# Editing a nanobody against a Comamonas transcription factor

The target was a transcription factor from Comamonas, possibly a single domain of it: MIQDFGLAVRQLREGRGWSQEQLAAQADLNRSYVGEVERGQVAPSLLTLHKLAQALQVSSTALLAHAEHICQQRDHQRQRLAASLVAIAG

The starting nanobody, numbered sequentially like the target: QVQLVESGGGLVQAGGSLRLSCAASESLSNFYFMGWFRQAPGPEREFVATILVSIGATYYRNSVKGRFTISRDNAKNTVYLQMNNMKPEDTAVYYCAASNGGGGIKPEKYDYWGQGTQVTVSS

Predicted structure:
Amino acid sequence: MIQDFGLAVRQLREGRGWSQEQLAAQADLNRSYVGEVERGQVAPSLLTLHKLAQALQVSSTALLAHAEHICQQRDHQRQRLAASLVAIAG
Amino acid sequence: QVQLVESGGGLVQAGGSLRLSCAASESLSNFYFMGWFRQAPGPEREFVATILVSIGATYYRNSVKGRFTISRDNAKNTVYLQMNNMKPEDTAVYYCAASNGGGGIKPEKYDYWGQGTQVTVSS
Repeated sequence: MIQDFGLAVRQLREGRGWSQEQLAAQADLNRSYVGEVERGQVAPSLLTLHKLAQALQVSSTALLAHAEHICQQRDHQRQRLAASLVAIAG
Repeated sequence: QVQLVESGGGLVQAGGSLRLSCAASESLSNFYFMGWFRQAPGPEREFVATILVSIGATYYRNSVKGRFTISRDNAKNTVYLQMNNMKPEDTAVYYCAASNGGGGIKPEKYDYWGQGTQVTVSS
């Protein structure tokens, strides 16, 4: 989930064409910290979530919803791989 | 395998409108970004518009904001680009693209591409 949140932040930033420096400035966050969040190296606080969502012009709910979508896509790929391995074995 | 098929290209007079469609061979929810890029003679593919499928967030190249609108129809697995008030500089081959990971404005982050459709704006 922490890594999925980081990817969600990165994708929203990339949609805007921003560098990490630009996102950090817009969110009033440290640039190194933004990098750590995007790489899934830290769990963000609720305040950080709010600041990022505000900067990226989405609700905190929408940012989390996108992170959950990424999580669901990872789970779907794992299930497809497992199903393929079972089919080969059977 | 993922297939993207563009349609709706053609010749239009300056100030006119054109609507591009991109039909995907699978559910749009399987992608992160879907969008449109264009390539005029000589220059590299440039970003036009993209949509983040999960939440519907849209992003545009500045030169097309207010003139172009990206939208989607999840039931038809189709993304659209409505192009209004078209200008000769909009002349290009337009490509539909979809990503399984990164995306946004960078074409190298997109994993699947359509064949392209020619759009020509006459003055």

Every structure and binding outcome described here came from computation, and none was measured.

## The aromatic residues of CDR1 and their partners in other loops

The first mutant changed F to Q at position 33 and was predicted to bind far worse than the starting design. The binder's F33 had rested against target Q11 and G15, and with glutamine the complex could not be placed reliably. A flat ring probably covers the exposed helix surface at a glycine better than a flexible amide does.

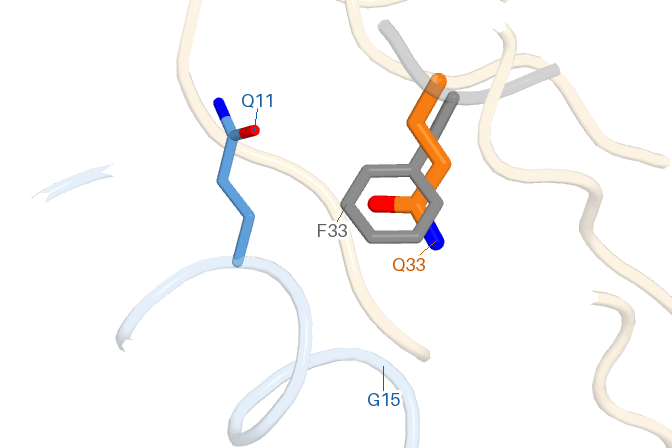
F to Q at position 33 beside Q11 and G15, with the old side chain gray, the new one orange and target residues blue. Each close-up shows one of several predicted models, with close polar atoms joined by dashes; a bond that most other predictions lack is treated as absent in the text.

With Y to F at position 32 and I to V at position 55, the modelled interface deteriorated. Binder Y32 had lain against target Q11, H69, I70 and Q73, and I55 of CDR2 against target A62 and H66. The edits removed a hydroxyl and a methyl group, but the resulting pose was too uncertain to show which mattered.

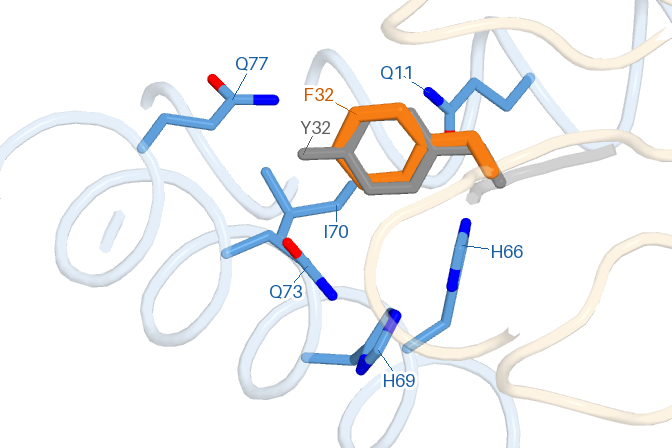
Y to F at position 32, with target Q11, H69, I70 and Q73.

Combining Y to F at position 59 with G to R at position 102 was computed to be favorable, and this became the best design so far. In CDR2, F59 kept the tyrosine's packing against target G15 and R16. In CDR3, where glycine had only grazed target Q11 and E14, R102 lay against target R10 and E14 and formed a salt bridge with E14, although it approached the like charges of R10 and R13. The added contacts may have helped, but neither edit was tested alone.

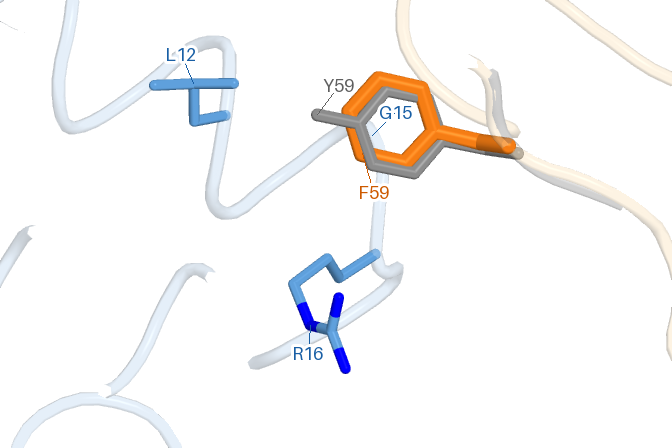
Y to F at position 59, with target L12, G15 and R16.

Changing N to I at position 30 left predicted affinity about the same, and the edit was not kept. Both side chains merely brushed target Q73, so this edge of CDR1 seemed to offer little surface for a hydrophobic group to bury.

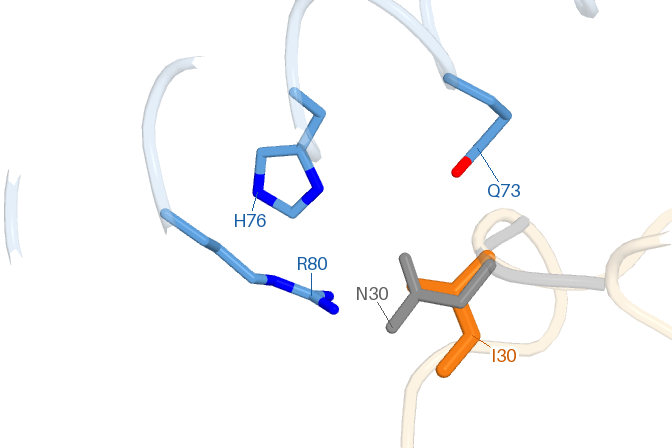
N to I at position 30, with target Q73, H76 and R80.

The pair F to T at position 33 and S to Y at position 54 was predicted to be very damaging. Binder F33 had covered target Q11 and G15, while S54 in CDR2 had hydrogen-bonded to target H66 and touched H69. No dependable pose emerged. Losing the ring at 33 was a plausible cause, given the first mutant, though this pair could not establish it.

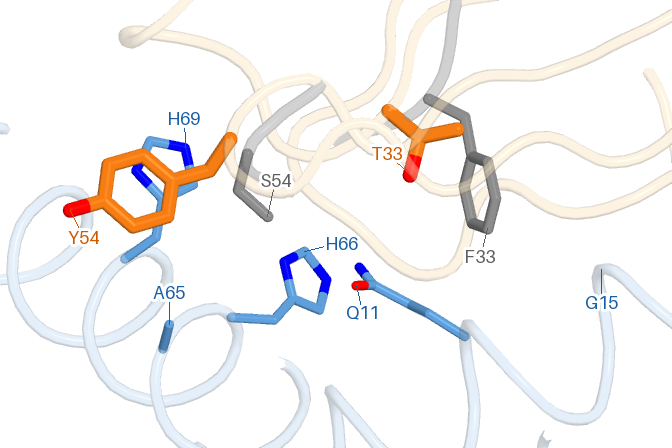
F to T at position 33 and S to Y at position 54, with target Q11, G15, A65, H66 and H69.

## Close fits in CDR3 and CDR2

Predicted affinity was much lower after G to L at position 104. This CDR3 glycine had made only glancing contact with target E14 and G15, and the mutant's placement was uncertain. Glycine takes little room and allows unusual backbone angles, so leucine may have crowded or reshaped the loop.

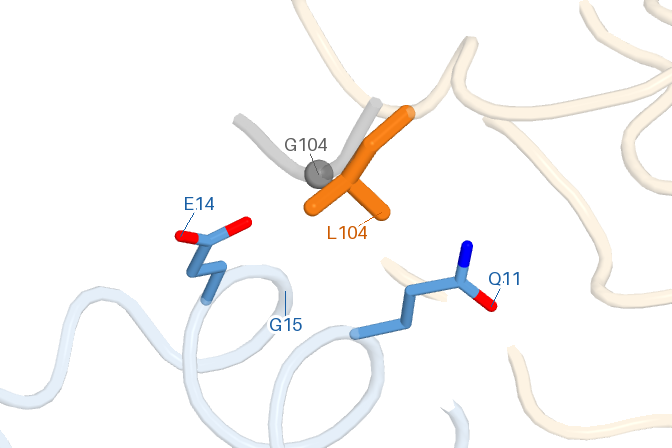
G to L at position 104, with target Q11, E14 and G15.

Made alone, I to V at position 55 was computed to be strongly unfavorable. In the best design so far, I55 fitted against target A62, A65 and H66, whereas valine yielded no trustworthy complex. Alanines leave a shallow nonpolar surface, and isoleucine's extra carbon may have been needed to reach it.

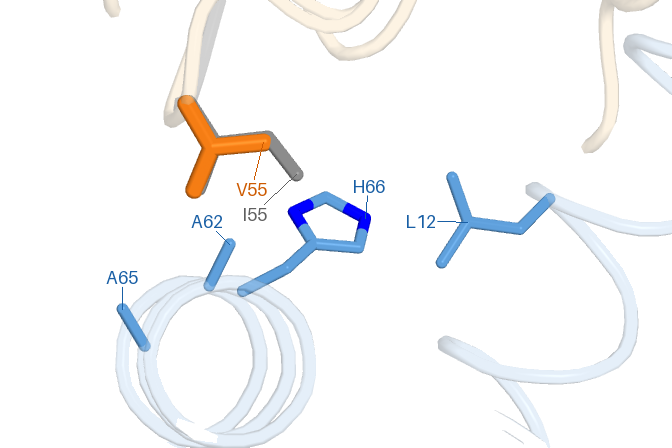
I to V at position 55, with target L12, A62, A65 and H66.

The mutant with G to S at position 101 was also predicted to bind far worse. The backbone of binder G101 had hydrogen-bonded to target Q11, and the new pose could not be defined with confidence. Serine has the same backbone groups, so the problem was probably space or loop geometry.

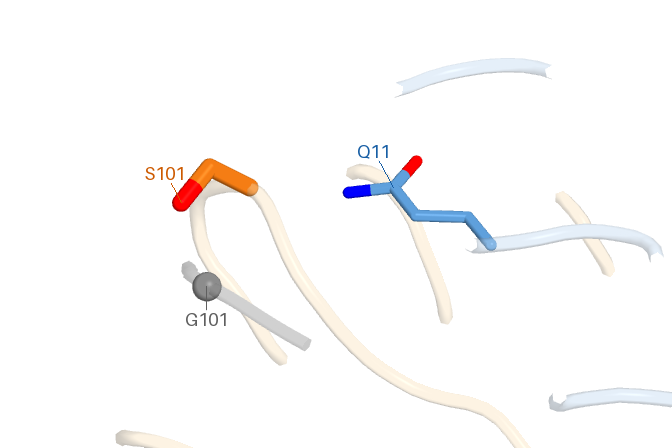
G to S at position 101, with target Q11.

## Contacts near target H69 and G17

When S to Y at position 54 was made alone, the modelled interface improved, giving a new best design so far. The binder gave up serine's hydrogen bond to target H66, while the tyrosine lay across target A65 and H69. Broader packing apparently outweighed the lost bond. This also pointed to threonine at 33 as the likely liability in the earlier pair.

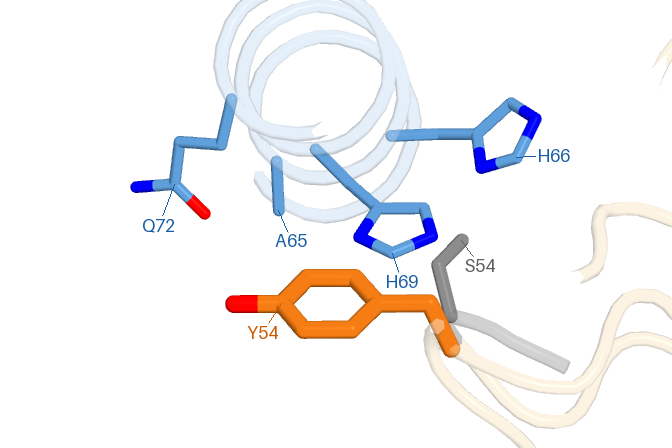
S to Y at position 54, with target A65, H66, H69 and Q72.

Next, I to R at position 105 was predicted to be advantageous and was carried forward. Isoleucine in this CDR3 position had touched only target G17. Arginine extended along target G15, R16 and G17 and hydrogen-bonded to the backbone of G15 and R16. Helix ends expose carbonyl oxygens, which probably made arginine's hydrogen-bond donors a good match.

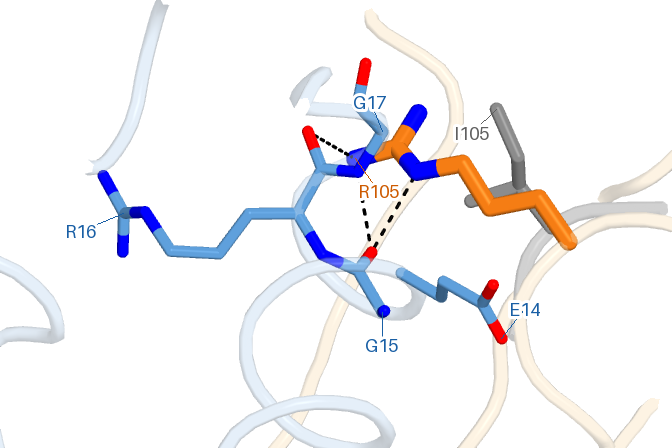
I to R at position 105, with target E14, G15, R16 and G17.

Pairing Y to M at position 54 with R to I at position 105 made the modelled interface deteriorate sharply. Binder M54 kept target H69 but lost A65, and I105 fell back to G17 alone, without the backbone hydrogen bonds. Elsewhere, binder Y32 gained contact with target H66 and R102 no longer sat close to target R13, but these shifts evidently did not compensate.

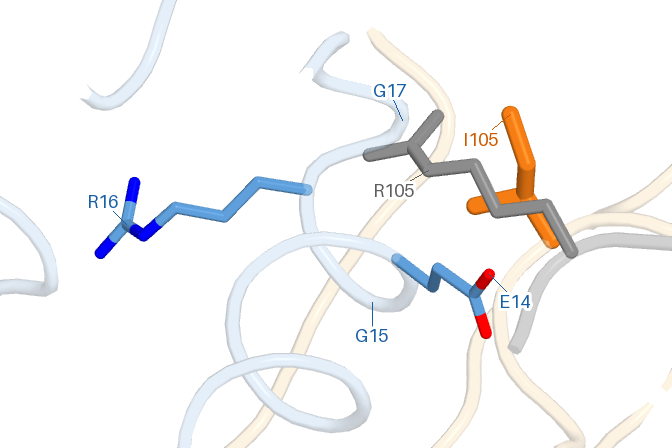
R to I at position 105, with target E14, G15, R16 and G17.

## The rim and the center of the interface

N to S at position 30 was predicted to be tolerated, with no real gain, so asparagine stayed. Serine skimmed target Q73 just as asparagine and isoleucine had, again suggesting a peripheral position.

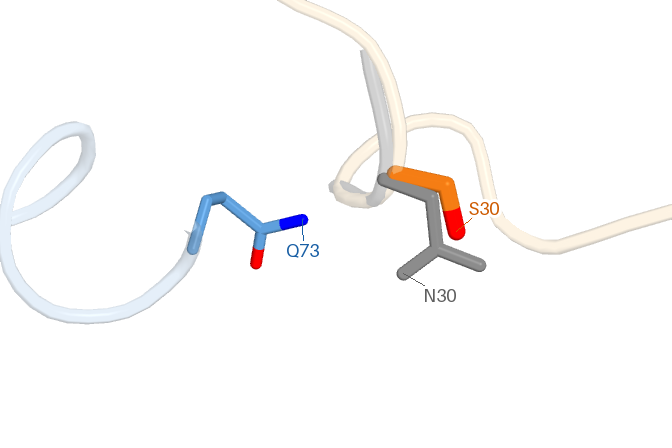
N to S at position 30, with target Q73.

The edit L to N at position 52 gave much lower predicted affinity. In CDR2, L52 had nestled against target L12 and H66. Asparagine still touched H66 and hydrogen-bonded to it, but lost L12. Binder Y32 also lost target Q11, while R102 was no longer near target R13. The new bond seemed a poor exchange for hydrophobic packing.

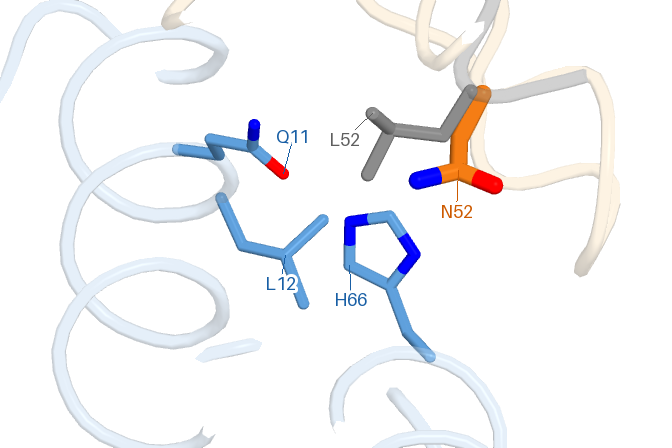
L to N at position 52, with target Q11, L12 and H66.

Together, Y to K at position 32 and G to D at position 104 were computed to be highly unfavorable. The edits replaced the ring spanning target Q11, H69, I70 and Q73 and put an acid where glycine had bordered target E14. Lost packing, charge repulsion or loop strain could each have contributed, but there was no reliable pose to inspect.

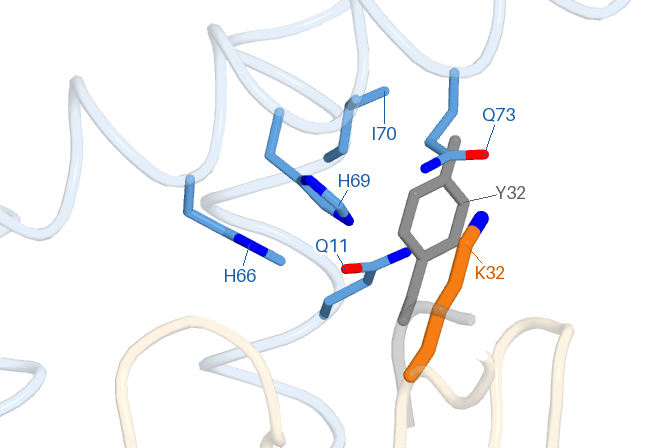
Y to K at position 32, with target Q11, H66, H69, I70 and Q73.

A mutant carrying F to L at position 33 and L to Y at position 52 was predicted to bind much worse. Binder F33 had by then been touching target Q11, and L52 target L12 and H66. The mutant's binding mode was unresolved. Moving the bulk from one position to the other may have spoiled the fit at either.

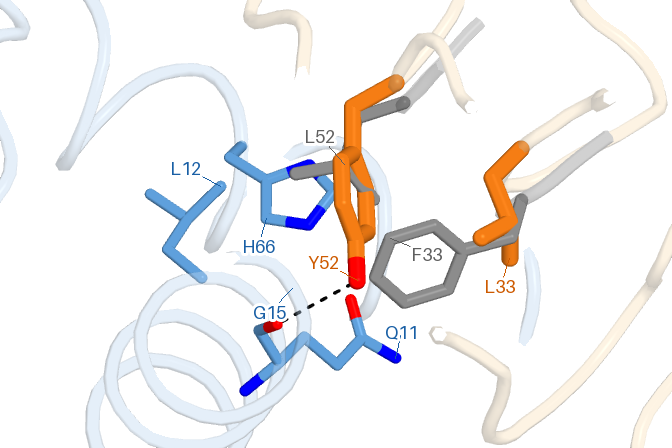
F to L at position 33 and L to Y at position 52, with target Q11, L12, G15 and H66.

## The target's H66 and H69 helix and its charged patch

Y to I at position 54 with I to S at position 55 was predicted to be severely damaging. Binder I54 traded target A65 for I70 and Q73 while keeping H69. S55 stayed against target H66 and hydrogen-bonded to it, but left A62 and A65. Binder R105 also lost its packing on target G15 and its bond to the R16 backbone, suggesting that the whole nanobody had shifted.

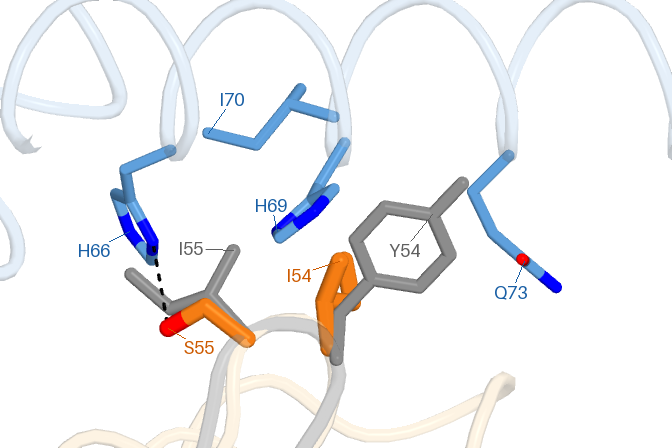
Y to I at position 54 and I to S at position 55, with target H66, H69, I70 and Q73 and the old binder superposed on the new pose.

Predicted affinity was lower with Y to W at position 54. Tryptophan kept target H69 but lost A65, so shape seemed to count for more than ring size.

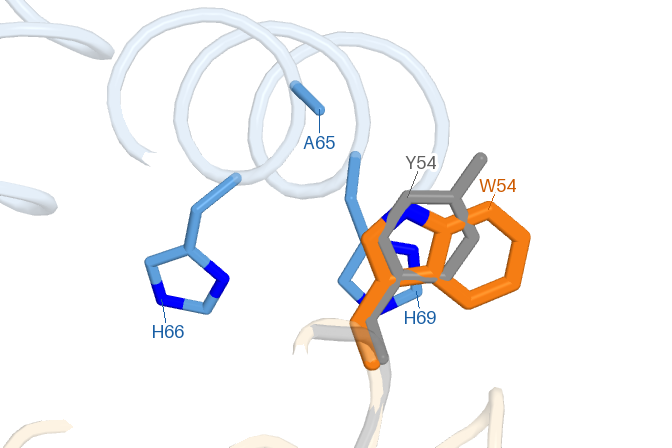
Y to W at position 54, with target A65, H66 and H69.

Reversing a charge with R to E at position 102 left the modelled interface about as good as before, and arginine was retained. Glutamate still lay against target R10 and now formed a salt bridge with it, but sat near the like charge of target E14. Either side chain thus met both attraction and repulsion, which may explain the tie.

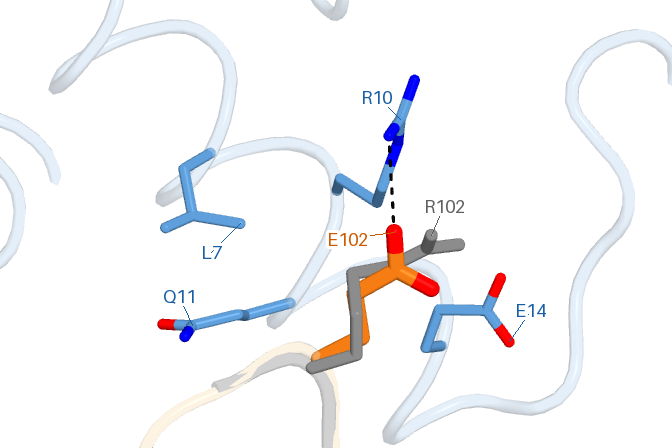
R to E at position 102, with target L7, R10, Q11 and E14.

With Y to Q at position 32 and Y to L at position 54, the nanobody was predicted to bind far worse. Binder Q32 hydrogen-bonded to target Q11 but gave up tyrosine's broad packing, while L54 still reached target A65 and H69. The contacts cast more suspicion on position 32, though neither edit was isolated.

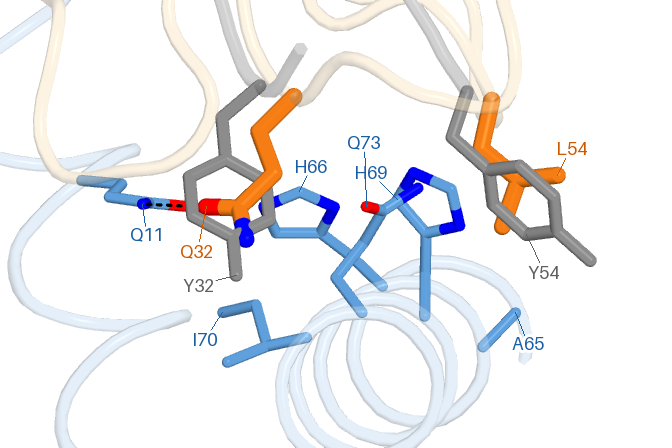
Y to Q at position 32 and Y to L at position 54, with target Q11, A65, H66, H69, I70 and Q73.

## What this target wants from a binder

The best design overall carried S to Y at position 54, Y to F at position 59, G to R at position 102 and I to R at position 105. It had a confidently modelled interface and was predicted to bind far better than the starting nanobody.

Its sequence was: QVQLVESGGGLVQAGGSLRLSCAASESLSNFYFMGWFRQAPGPEREFVATILVYIGATFYRNSVKGRFTISRDNAKNTVYLQMNNMKPEDTAVYYCAASNGRGGRKPEKYDYWGQGTQVTVSS

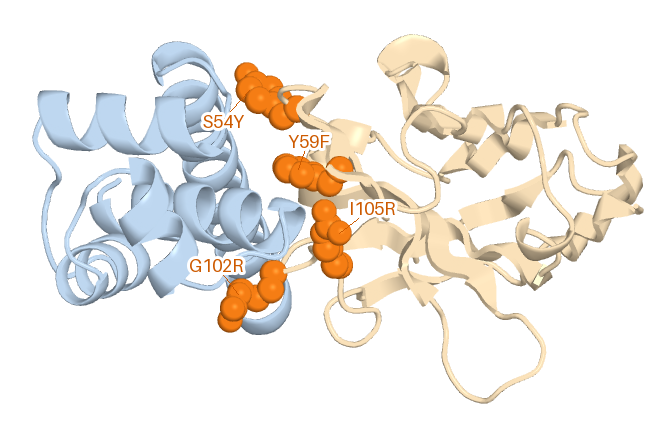
The whole final complex, with the target pale blue, the binder pale orange and side chains that differ from the start as orange spheres.

The predictions favored broad packing on the target's helices. That meant aromatic binder residues Y32 and F33 around target Q11, with Y32 extending to H69, I70 and Q73. It also meant hydrophobic L52 against target L12 and H66, I55 against A62, A65 and H66, and Y54 across A65 and H69. Binder F59 covered target L12, G15 and R16, though its own benefit was not isolated.

In CDR3, the predictions favored arginine at 105 to bond with the target backbone at G15 and R16, and glycine at 101 and 104. Position 102 accepted either charge, and position 30 was indifferent to the edits tried. The predictions argued against removing the CDR1 rings, shortening I55, enlarging Y54 to tryptophan, adding side chains at 101 or 104, and trading hydrophobic packing at 52 or 55 for a hydrogen bond to target H66.